The target is a helix-turn-helix transcriptional regulator from Micrococcales.

Target sequence: MTTDSPTPPTDSSTVPARLRDARETLGYTQEDVARALGLSRTAVHAFEHGKRKVSVDEITKLSHLYGRSVNWLIGEEPHPDVSGTALFRAASELSPKDREQVLKFAQFLAASPRNLDT

Starting binder sequence: SKVSKRRIRRMYRRAHRALIAAFRNPGASEDMREALYFLMRLFRRARRLIRRLPDDDDDGDDEIEEFGNRLYKLLKIIMKMLKRLYRKLQQ

Here is the predicted structure of the unmutated complex.
């Protein structure tokens, strides 16, 4: 049994999948992360695909770079209900008007024309 | 009355930069970062939809044209909101 080929992420609950998801959500390339951490792009690719474990130092640097806690990155979920409603409860620092604008944006995107969704 | 795909993409990039800046602001609480992270996921969807918009030289469906115009307006509103938030977090 020879192949250790990357499988497409099917679940964002694993540490490698969470790290890749965070990077992509923030719009970083693997090279951006490698530069920030003092690593090769290959090292970043490897820990995003489970081919090596992230070190304590690396996860700490990723926590600062991604603006997410270490606990979040390693699989502890701070909010089991991460729906739009949970978002409004967690985002107490947004004004009610600003929360409404975010909700309107979400609803608008969900109602996109069918021709764009194919 | 049609906003070009190029202008929509440019507005997206401006709004996205404002979003990242707010997310990384040292004044942002954990709860604020969570809210901004949700908004980043919405921006990923918006980017995919923008990519599928017809090119600027094509006559598009009226529904798709209206979608693009509204997307541009909403991105501008969100960008202004994020810039206000950034300044507030700096205090």
């Amino acid at each position: 049994m020879t192949t250790d080929s990357p499988t497409p992420p099917t679940d964002s609950s694993t540490v490698p999948a969470r790290l890749r998801d965070a990077r992509e959500t923030l719009g970083y390339t693997q090279e951006d992360v490698a530069r920030a951490l003092g690593l090769s792009r290959t090292a970043v690719h490897a820990f995003e695909h489970g081919k090596r474990k992230v070190s304590v130092d690396e996860i700490t640097k990723l926590s600062h770079l991604y603006g997410r806690s270490v606990n979040w990155l390693i699989g502890e979920e701070p909010h089991p209900d991460v729906s739009g409603t949970a978002l409004f409860r967690a985002a107490s620092e947004l004004s009610p008007k600003d929360r409404e604008q975010v909700l309107k944006f979400a609803q608008f995107l969900a109602a996109s024309p069918r021709n764009l969704d194919t | 009355s049609k906003v070009s795909k190029r202008r929509i993409r440019r507005m997206y990039r401006r709004a996205h930069r404002a979003l990242i800046a707010a997310f990384r602001n040292p004044g942002a609480s954990e709860d604020m970062r969570e809210a901004l992270y949700f908004l980043m996921r919405l921006f990923r969807r918006a980017r995919r939809l923008i990519r599928r918009l017809p090119d600027d030289d094509d006559d598009g469906d009226d529904e798709i044209e209206e979608f693009g115009n509204r997307l541009y307006k909403l991105l501008k509103i969100i960008m202004k909101m994020l810039k206000r938030l950034y300044r507030k977090l700096q205090q």

All structures and binding outcomes here are computer predictions, not measurements.

What does F43L/R44P/R52Y do to the binder's second helix? F43 rests on target F105, R44 forms salt bridges with target D21 and E24, and R52 hydrogen-bonds to the target backbone from L116 to T118. The design is predicted to bind far more weakly, and no reliable pose emerges. Proline disrupts helices, so R44P is a plausible cause, though the edits cannot be separated.

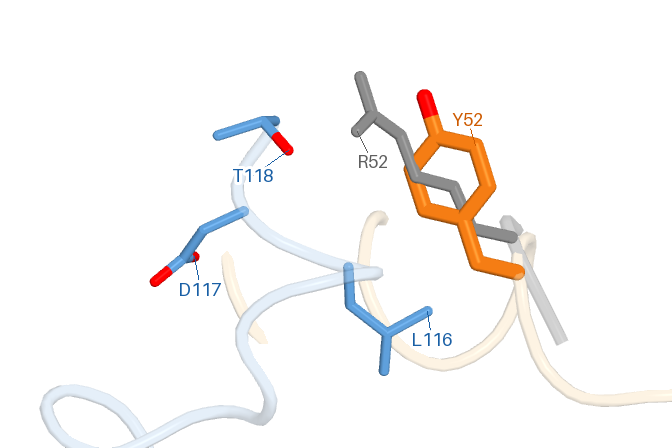
R52Y near target L116, D117 and T118, with the old side chain gray, the new one orange and target residues blue. These views use one predicted model apiece and draw its polar contacts as dashes; the discussion ignores those that don't recur across predictions.

Does R84E matter, given that this third-helix arginine pairs with target D98? Predicted binding is essentially unchanged, and the start remains the running best. The glutamate finds no lasting partner, so that salt bridge appears dispensable.

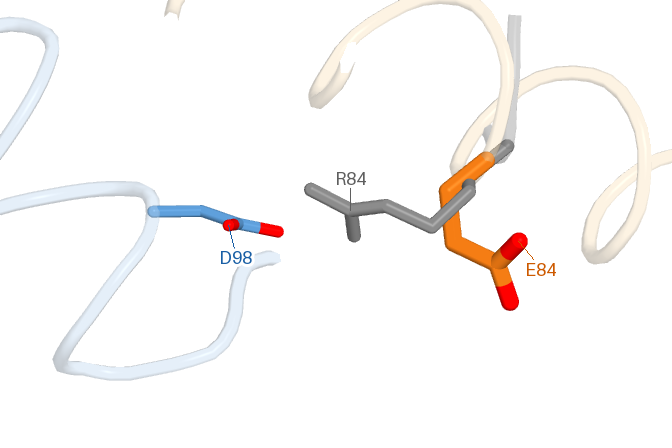
R84E near target D98.

How does H16S/I20F/F38W fare? In the first helix, H16 grazes target T25 and L26 and I20 leans on L26, while F38 in the second contacts target L87 and V102. The calculation has no real preference, and the edits are dropped. S16 loses contact, F20 stays on L26, and W38 also reaches target V82, S83 and A106. Extra contact need not bring a net gain.

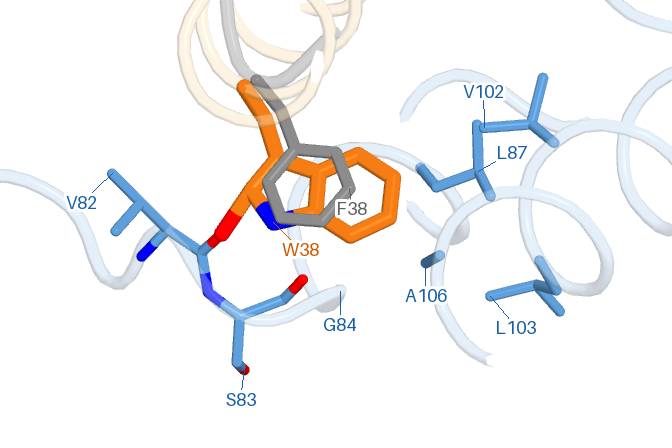
F38W among target V82, S83, L87, V102 and A106.

What follows from S29L/L39V/R44L? The binder's loop residue S29 hydrogen-bonds to target E93, L39 touches target F105, and R44 pairs with target D21 and E24. The design is strongly disfavored by the calculation, with no trustworthy pose. Both designs replacing R44 end this way, suggesting that its charge matters, but each carries other edits.

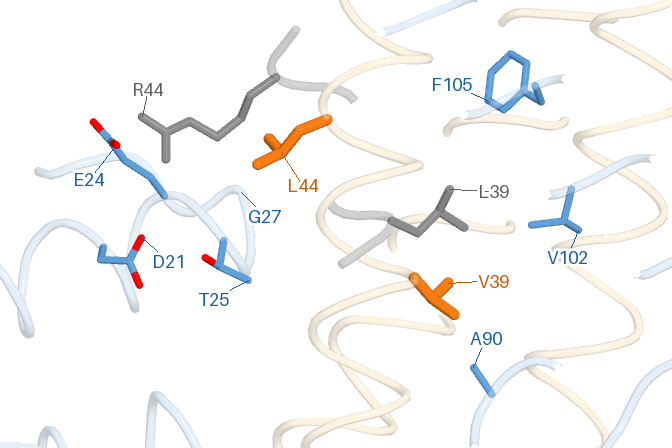
R44L and L39V, with target D21, E24, T25 and F105.

What about L39A/I78A? Both residues lie against target F105, and I78, in the third helix, also meets target Q101 and V102. Predicted binding is reduced. Neither alanine keeps a stable contact, and binder L42 loses F105 too, so this greasy patch probably needs longer side chains.

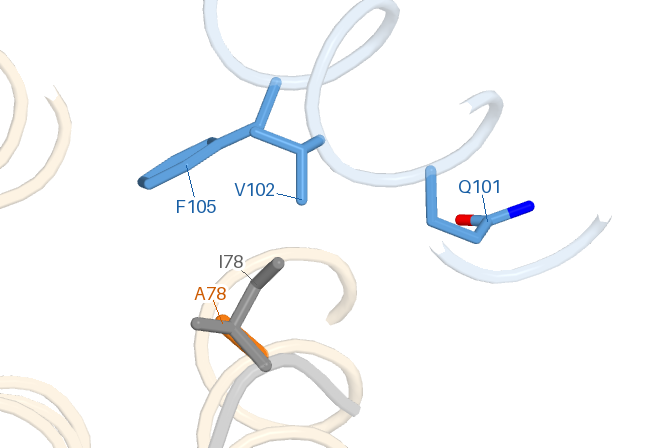
I78A near target Q101, V102 and F105.

What happens with Y37W alone, where the second-helix tyrosine sits against target T25, R68 and W72? The design is predicted to bind more tightly and becomes the running best. Tryptophan keeps those partners and adds target A22 and L26, its larger ring likely filling the site better.

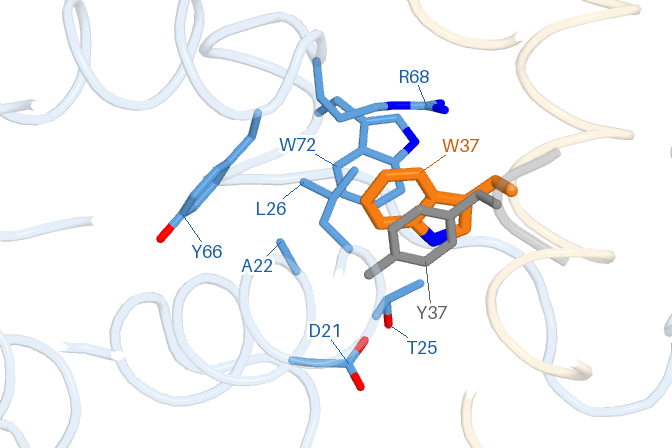
Y37W among target A22, T25, L26, R68 and W72.

How does S29N/M32N/F43W compare with the new running best? S29 bonds to target E93, M32, early in the second helix, covers target E93 and L94, and F43 meets target F105. It is far inferior by the score. W43 keeps F105, but N29 loses its bond and N32 only skims target A90 and E93. Losing nonpolar cover over L94 may be part of the cost.

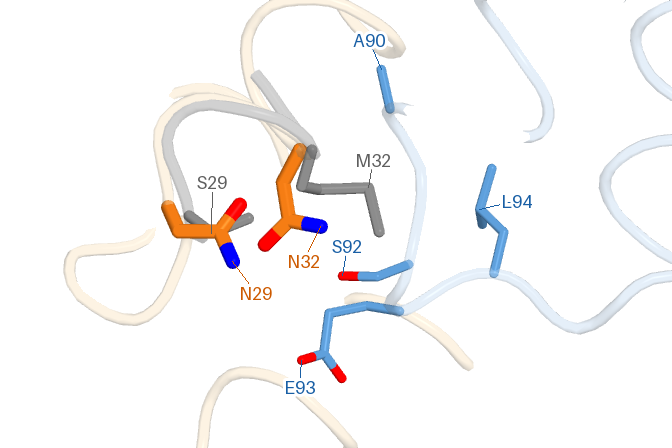
M32N and S29N near target A90, E93 and L94.

Where does R24Q/G27P/E34T lead? First-helix R24 hydrogen-bonds to target Y28 and the L65 backbone, loop residue G27 brushes target E93, and second-helix E34 pairs with target R68. The design is predicted to bind more weakly. P27 still brushes E93, Q24 only grazes Y28, and T34 trades the salt bridge for a hydrogen bond while touching target A86. The weakened polar links could explain the decline.

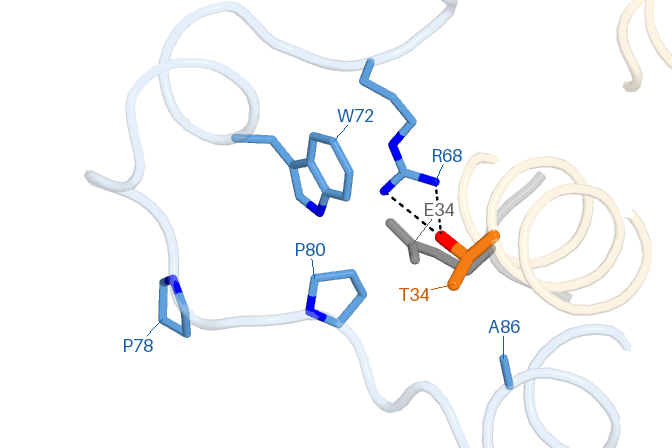
E34T near target R68 and A86.

What is the effect of R24Y/L42Y/I77T? Besides R24's bonds to target Y28 and L65, this involves second-helix L42, on target F105, A106 and L109, and third-helix I77, on target Q101. Predicted binding is reduced. All those partners remain and Y24 adds target L26, so the edited residues' contacts do not explain the result.

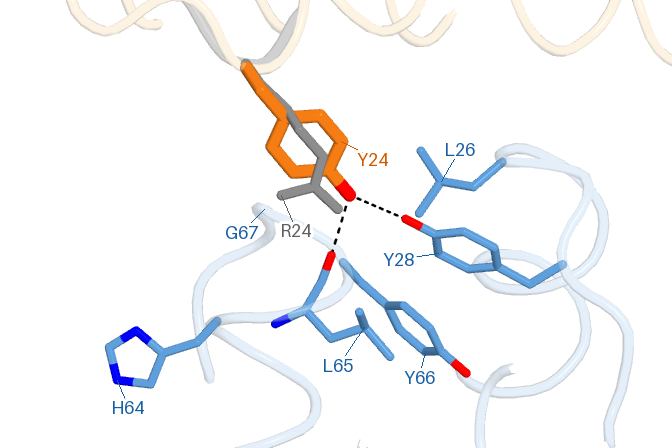
R24Y near target L26, Y28 and L65.

How does M32L/E34D perform, with M32 lying on target E93 and L94 and E34 paired with target R68? It is superior by the score, and both edits join Y37W in the running best. L32 preserves the packing, while D34 forms salt bridges with both R68 and target R89. The shorter acid may sit better between the arginines, though leucine could also contribute.

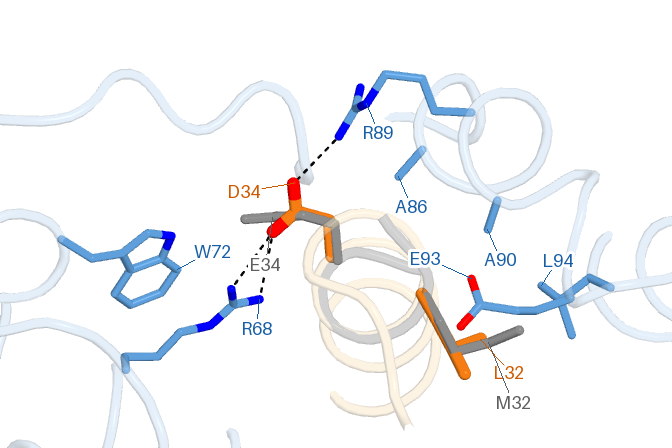
E34D and M32L with target R68, R89, E93 and L94.

What comes of W37R/E65I/L74R? W37 nestles among target A22, T25, L26, R68 and W72; in the third helix, E65 has no regular partner and L74 contacts target F105 and F108. The calculation disfavors the design. R74 keeps both rings and adds target K104, but neither I65 nor R37 holds a contact. Vacating the tryptophan's site is the likeliest cause.

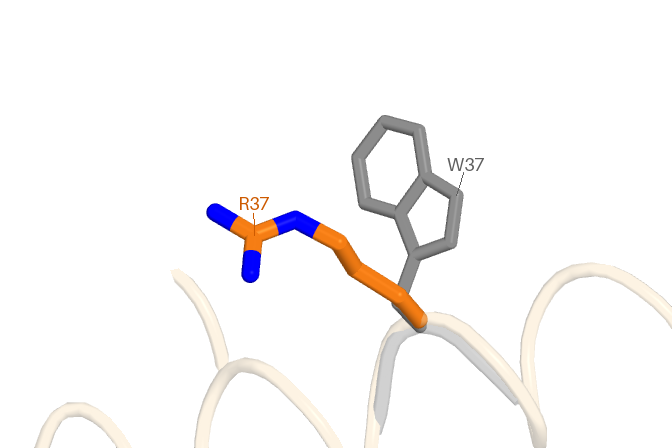
W37R, with the old binder overlaid on the new pose.

What does F23M/R52K change? First-helix F23 lies on target L26, G67 and R68, and R52 now rests on target L116 and T118. Predicted binding is reduced. M23 retains only L26, and K52 only L116, whose backbone it hydrogen-bonds. Either smaller footprint might be responsible.

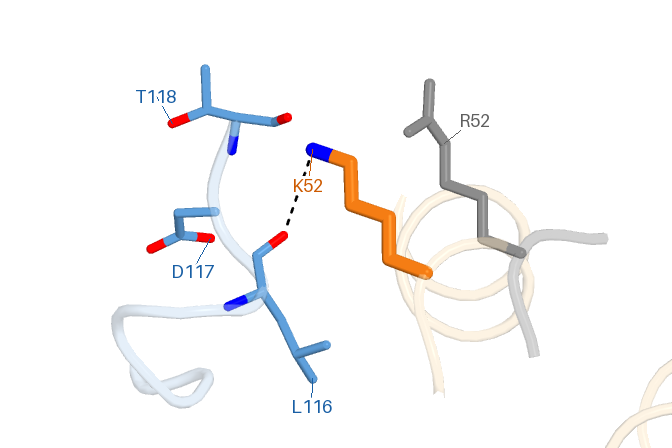
R52K near target L116, D117 and T118.

Does R48K make a difference, at a second-helix position without a consistent target partner? Predicted binding stays about level, and the edit is not kept. Lysine finds no partner either, as expected for a similar side chain outside the interface.

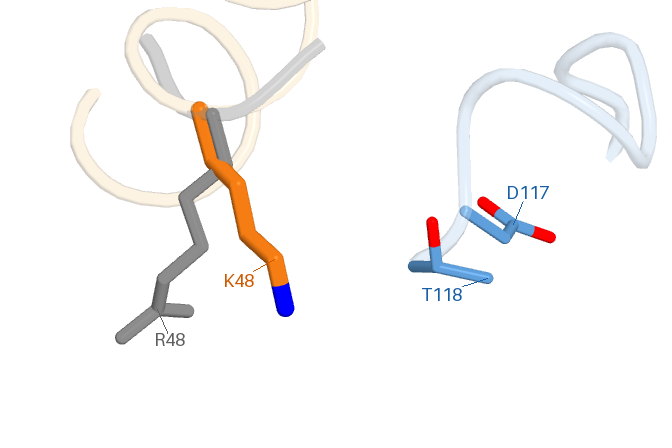
R48K with target D117 and T118.

What results from L32G/R33L? L32 covers target E93 and L94, while its neighbor R33 makes backbone-mediated hydrogen bonds with target G67 and R68, despite sharing R68's charge. The design is predicted to bind much more weakly. L33 rests against R68 without those bonds, and G32 loses L94. As with asparagine, position 32 seems to miss its hydrophobic side chain, and glycine may also loosen the helix.

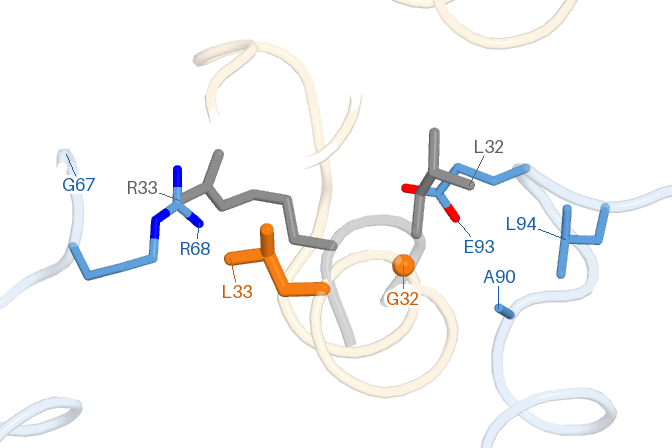
L32G and R33L near target G67, R68, E93 and L94.

How is R24V/D31K/R45Q judged? R24 bonds to the target backbone at H64 and L65. In the second helix, D31 touches target A90 and pairs with target R89, while R45 engages target L109, S112 and D117. The design is inferior by the score. V24 merely brushes target Y28, K31 keeps only A90, and Q45 only L109. The lost polar links probably count, as may placing lysine near R89.

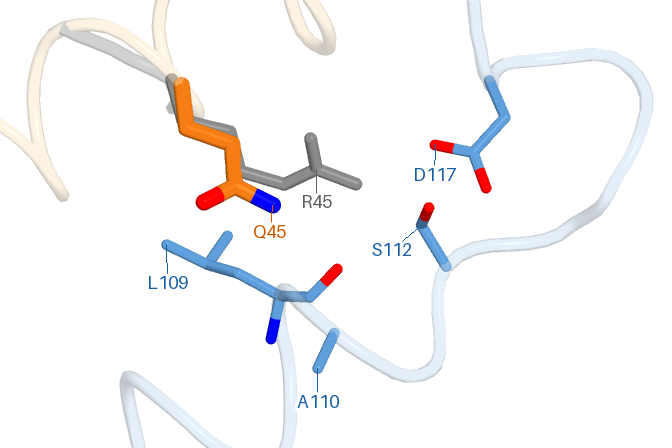
R45Q near target L109, S112 and D117.

And F23L/D34Y, where F23 spans target L26, G67 and R68 and D34 bridges target R68 and R89? Predicted binding is reduced. L23 keeps just L26, as methionine did, and Y34 exchanges its salt bridges for packing on target P80, A86 and R89. This fits a preference for a ring at 23 and an acid at 34, though neither is isolated.

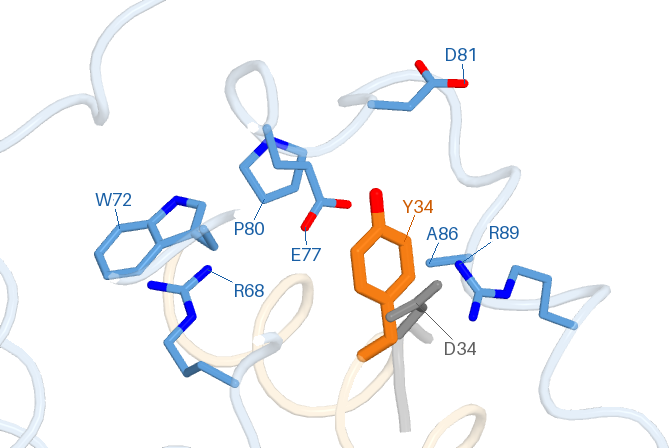
D34Y among target R68, P80, A86 and R89.

What does I20L/F23Y/D31N bring? I20 by now only skims target L26 and Y28, F23 contacts target L26, G67 and R68, and D31 sits on target A90 and pairs with target R89. The design is favored by the calculation, and all three edits enter the running best. L20 stays peripheral, and N31 swaps the salt bridge for a bond to the R89 backbone. Y23 keeps L26 and hydrogen-bonds to R68 and the target backbone at Y66 and G67, making its hydroxyl a plausible, unproven source of the gain.

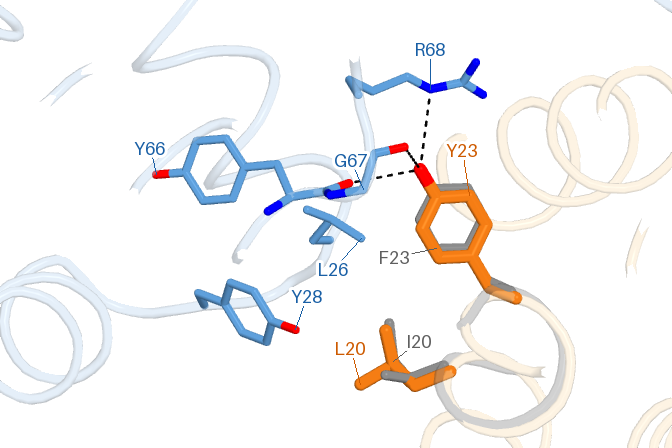
F23Y and I20L near target L26, Y28, Y66, G67 and R68.

Does L42Y/I77V/K88R shift the balance? L42 meets target F105, A106 and L109, I77 meets target Q101, and third-helix K88 has no fixed partner. Predicted binding is practically unchanged, so the running best stands. Y42 and V77 keep the same partners, while R88 pairs with target D98 and bonds to the target's E93 backbone. Tyrosine seems tolerable at 42, so it may not have caused the earlier decline.

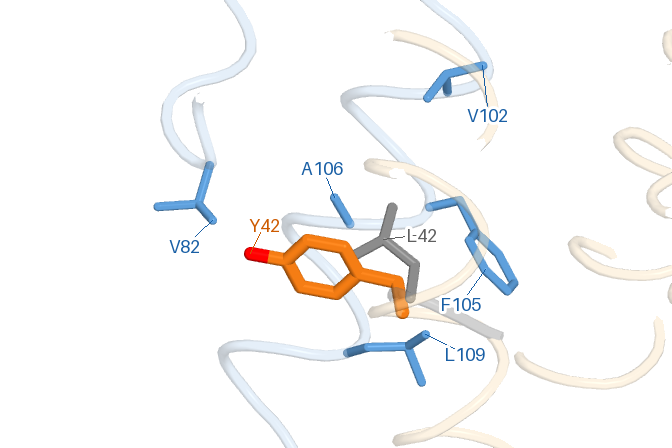
L42Y near target F105, A106 and L109.

What happens with L71I/M81Q in the third helix, where L71 touches target F108 and M81 touches target D98 and V102? The calculation heavily disfavors it. I71 still meets F108, while Q81 keeps D98 but leaves V102 for target Q101. Withdrawing a nonpolar side chain from V102 may be costly, though branched isoleucine could also disturb the helix.

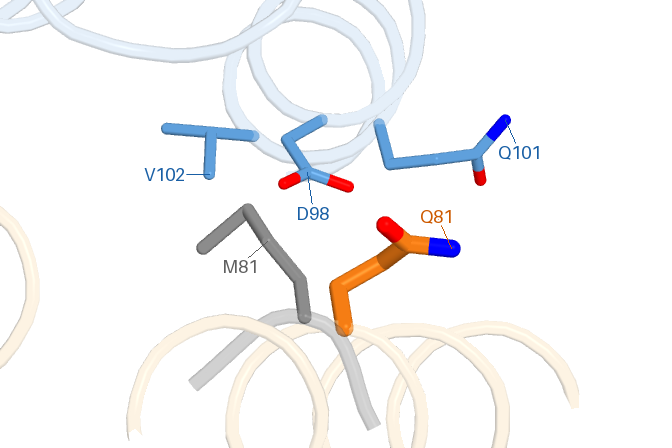
M81Q near target D98, Q101 and V102.

The best design overall carries I20L/F23Y/D31N/M32L/E34D/Y37W. It is predicted to bind far more tightly than the start, with a confidently modelled interface.

Final binder sequence: SKVSKRRIRRMYRRAHRALLAAYRNPGASENLRDALWFLMRLFRRARRLIRRLPDDDDDGDDEIEEFGNRLYKLLKIIMKMLKRLYRKLQQ

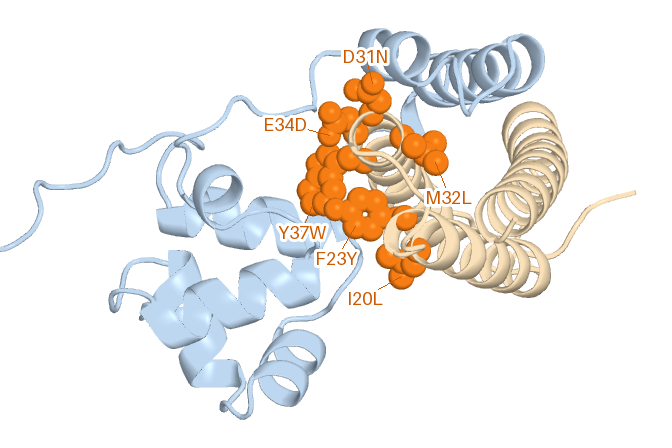
The final complex, with the target pale blue, the binder pale orange and the changed side chains as orange spheres.

For this target, the predictions favor broad hydrophobic cover of the helix bearing V102, F105, F108 and L109, supplied by binder F38, L39, L42, F43, F67, L71, L74, I78 and M81. They also favor tryptophan at binder position 37, against target A22, T25, L26, R68 and W72, the only gain traced to a single edit.

Evidence from combined edits points to tyrosine at binder 23 for hydrogen bonds around target G67, leucine at 32 over target L94, and aspartate at 34 between target R68 and R89. It also supports keeping binder R44 opposite target D21 and E24, along with R24, R45 and R52. Binder positions 48 and 84 appear more forgiving.

The calculation disfavors designs with small or polar residues at binder 32, shortened side chains at 39 and 78, glutamine at 81, arginine at 37, nonaromatic residues at 23, no acid at 34, or proline or leucine at 44.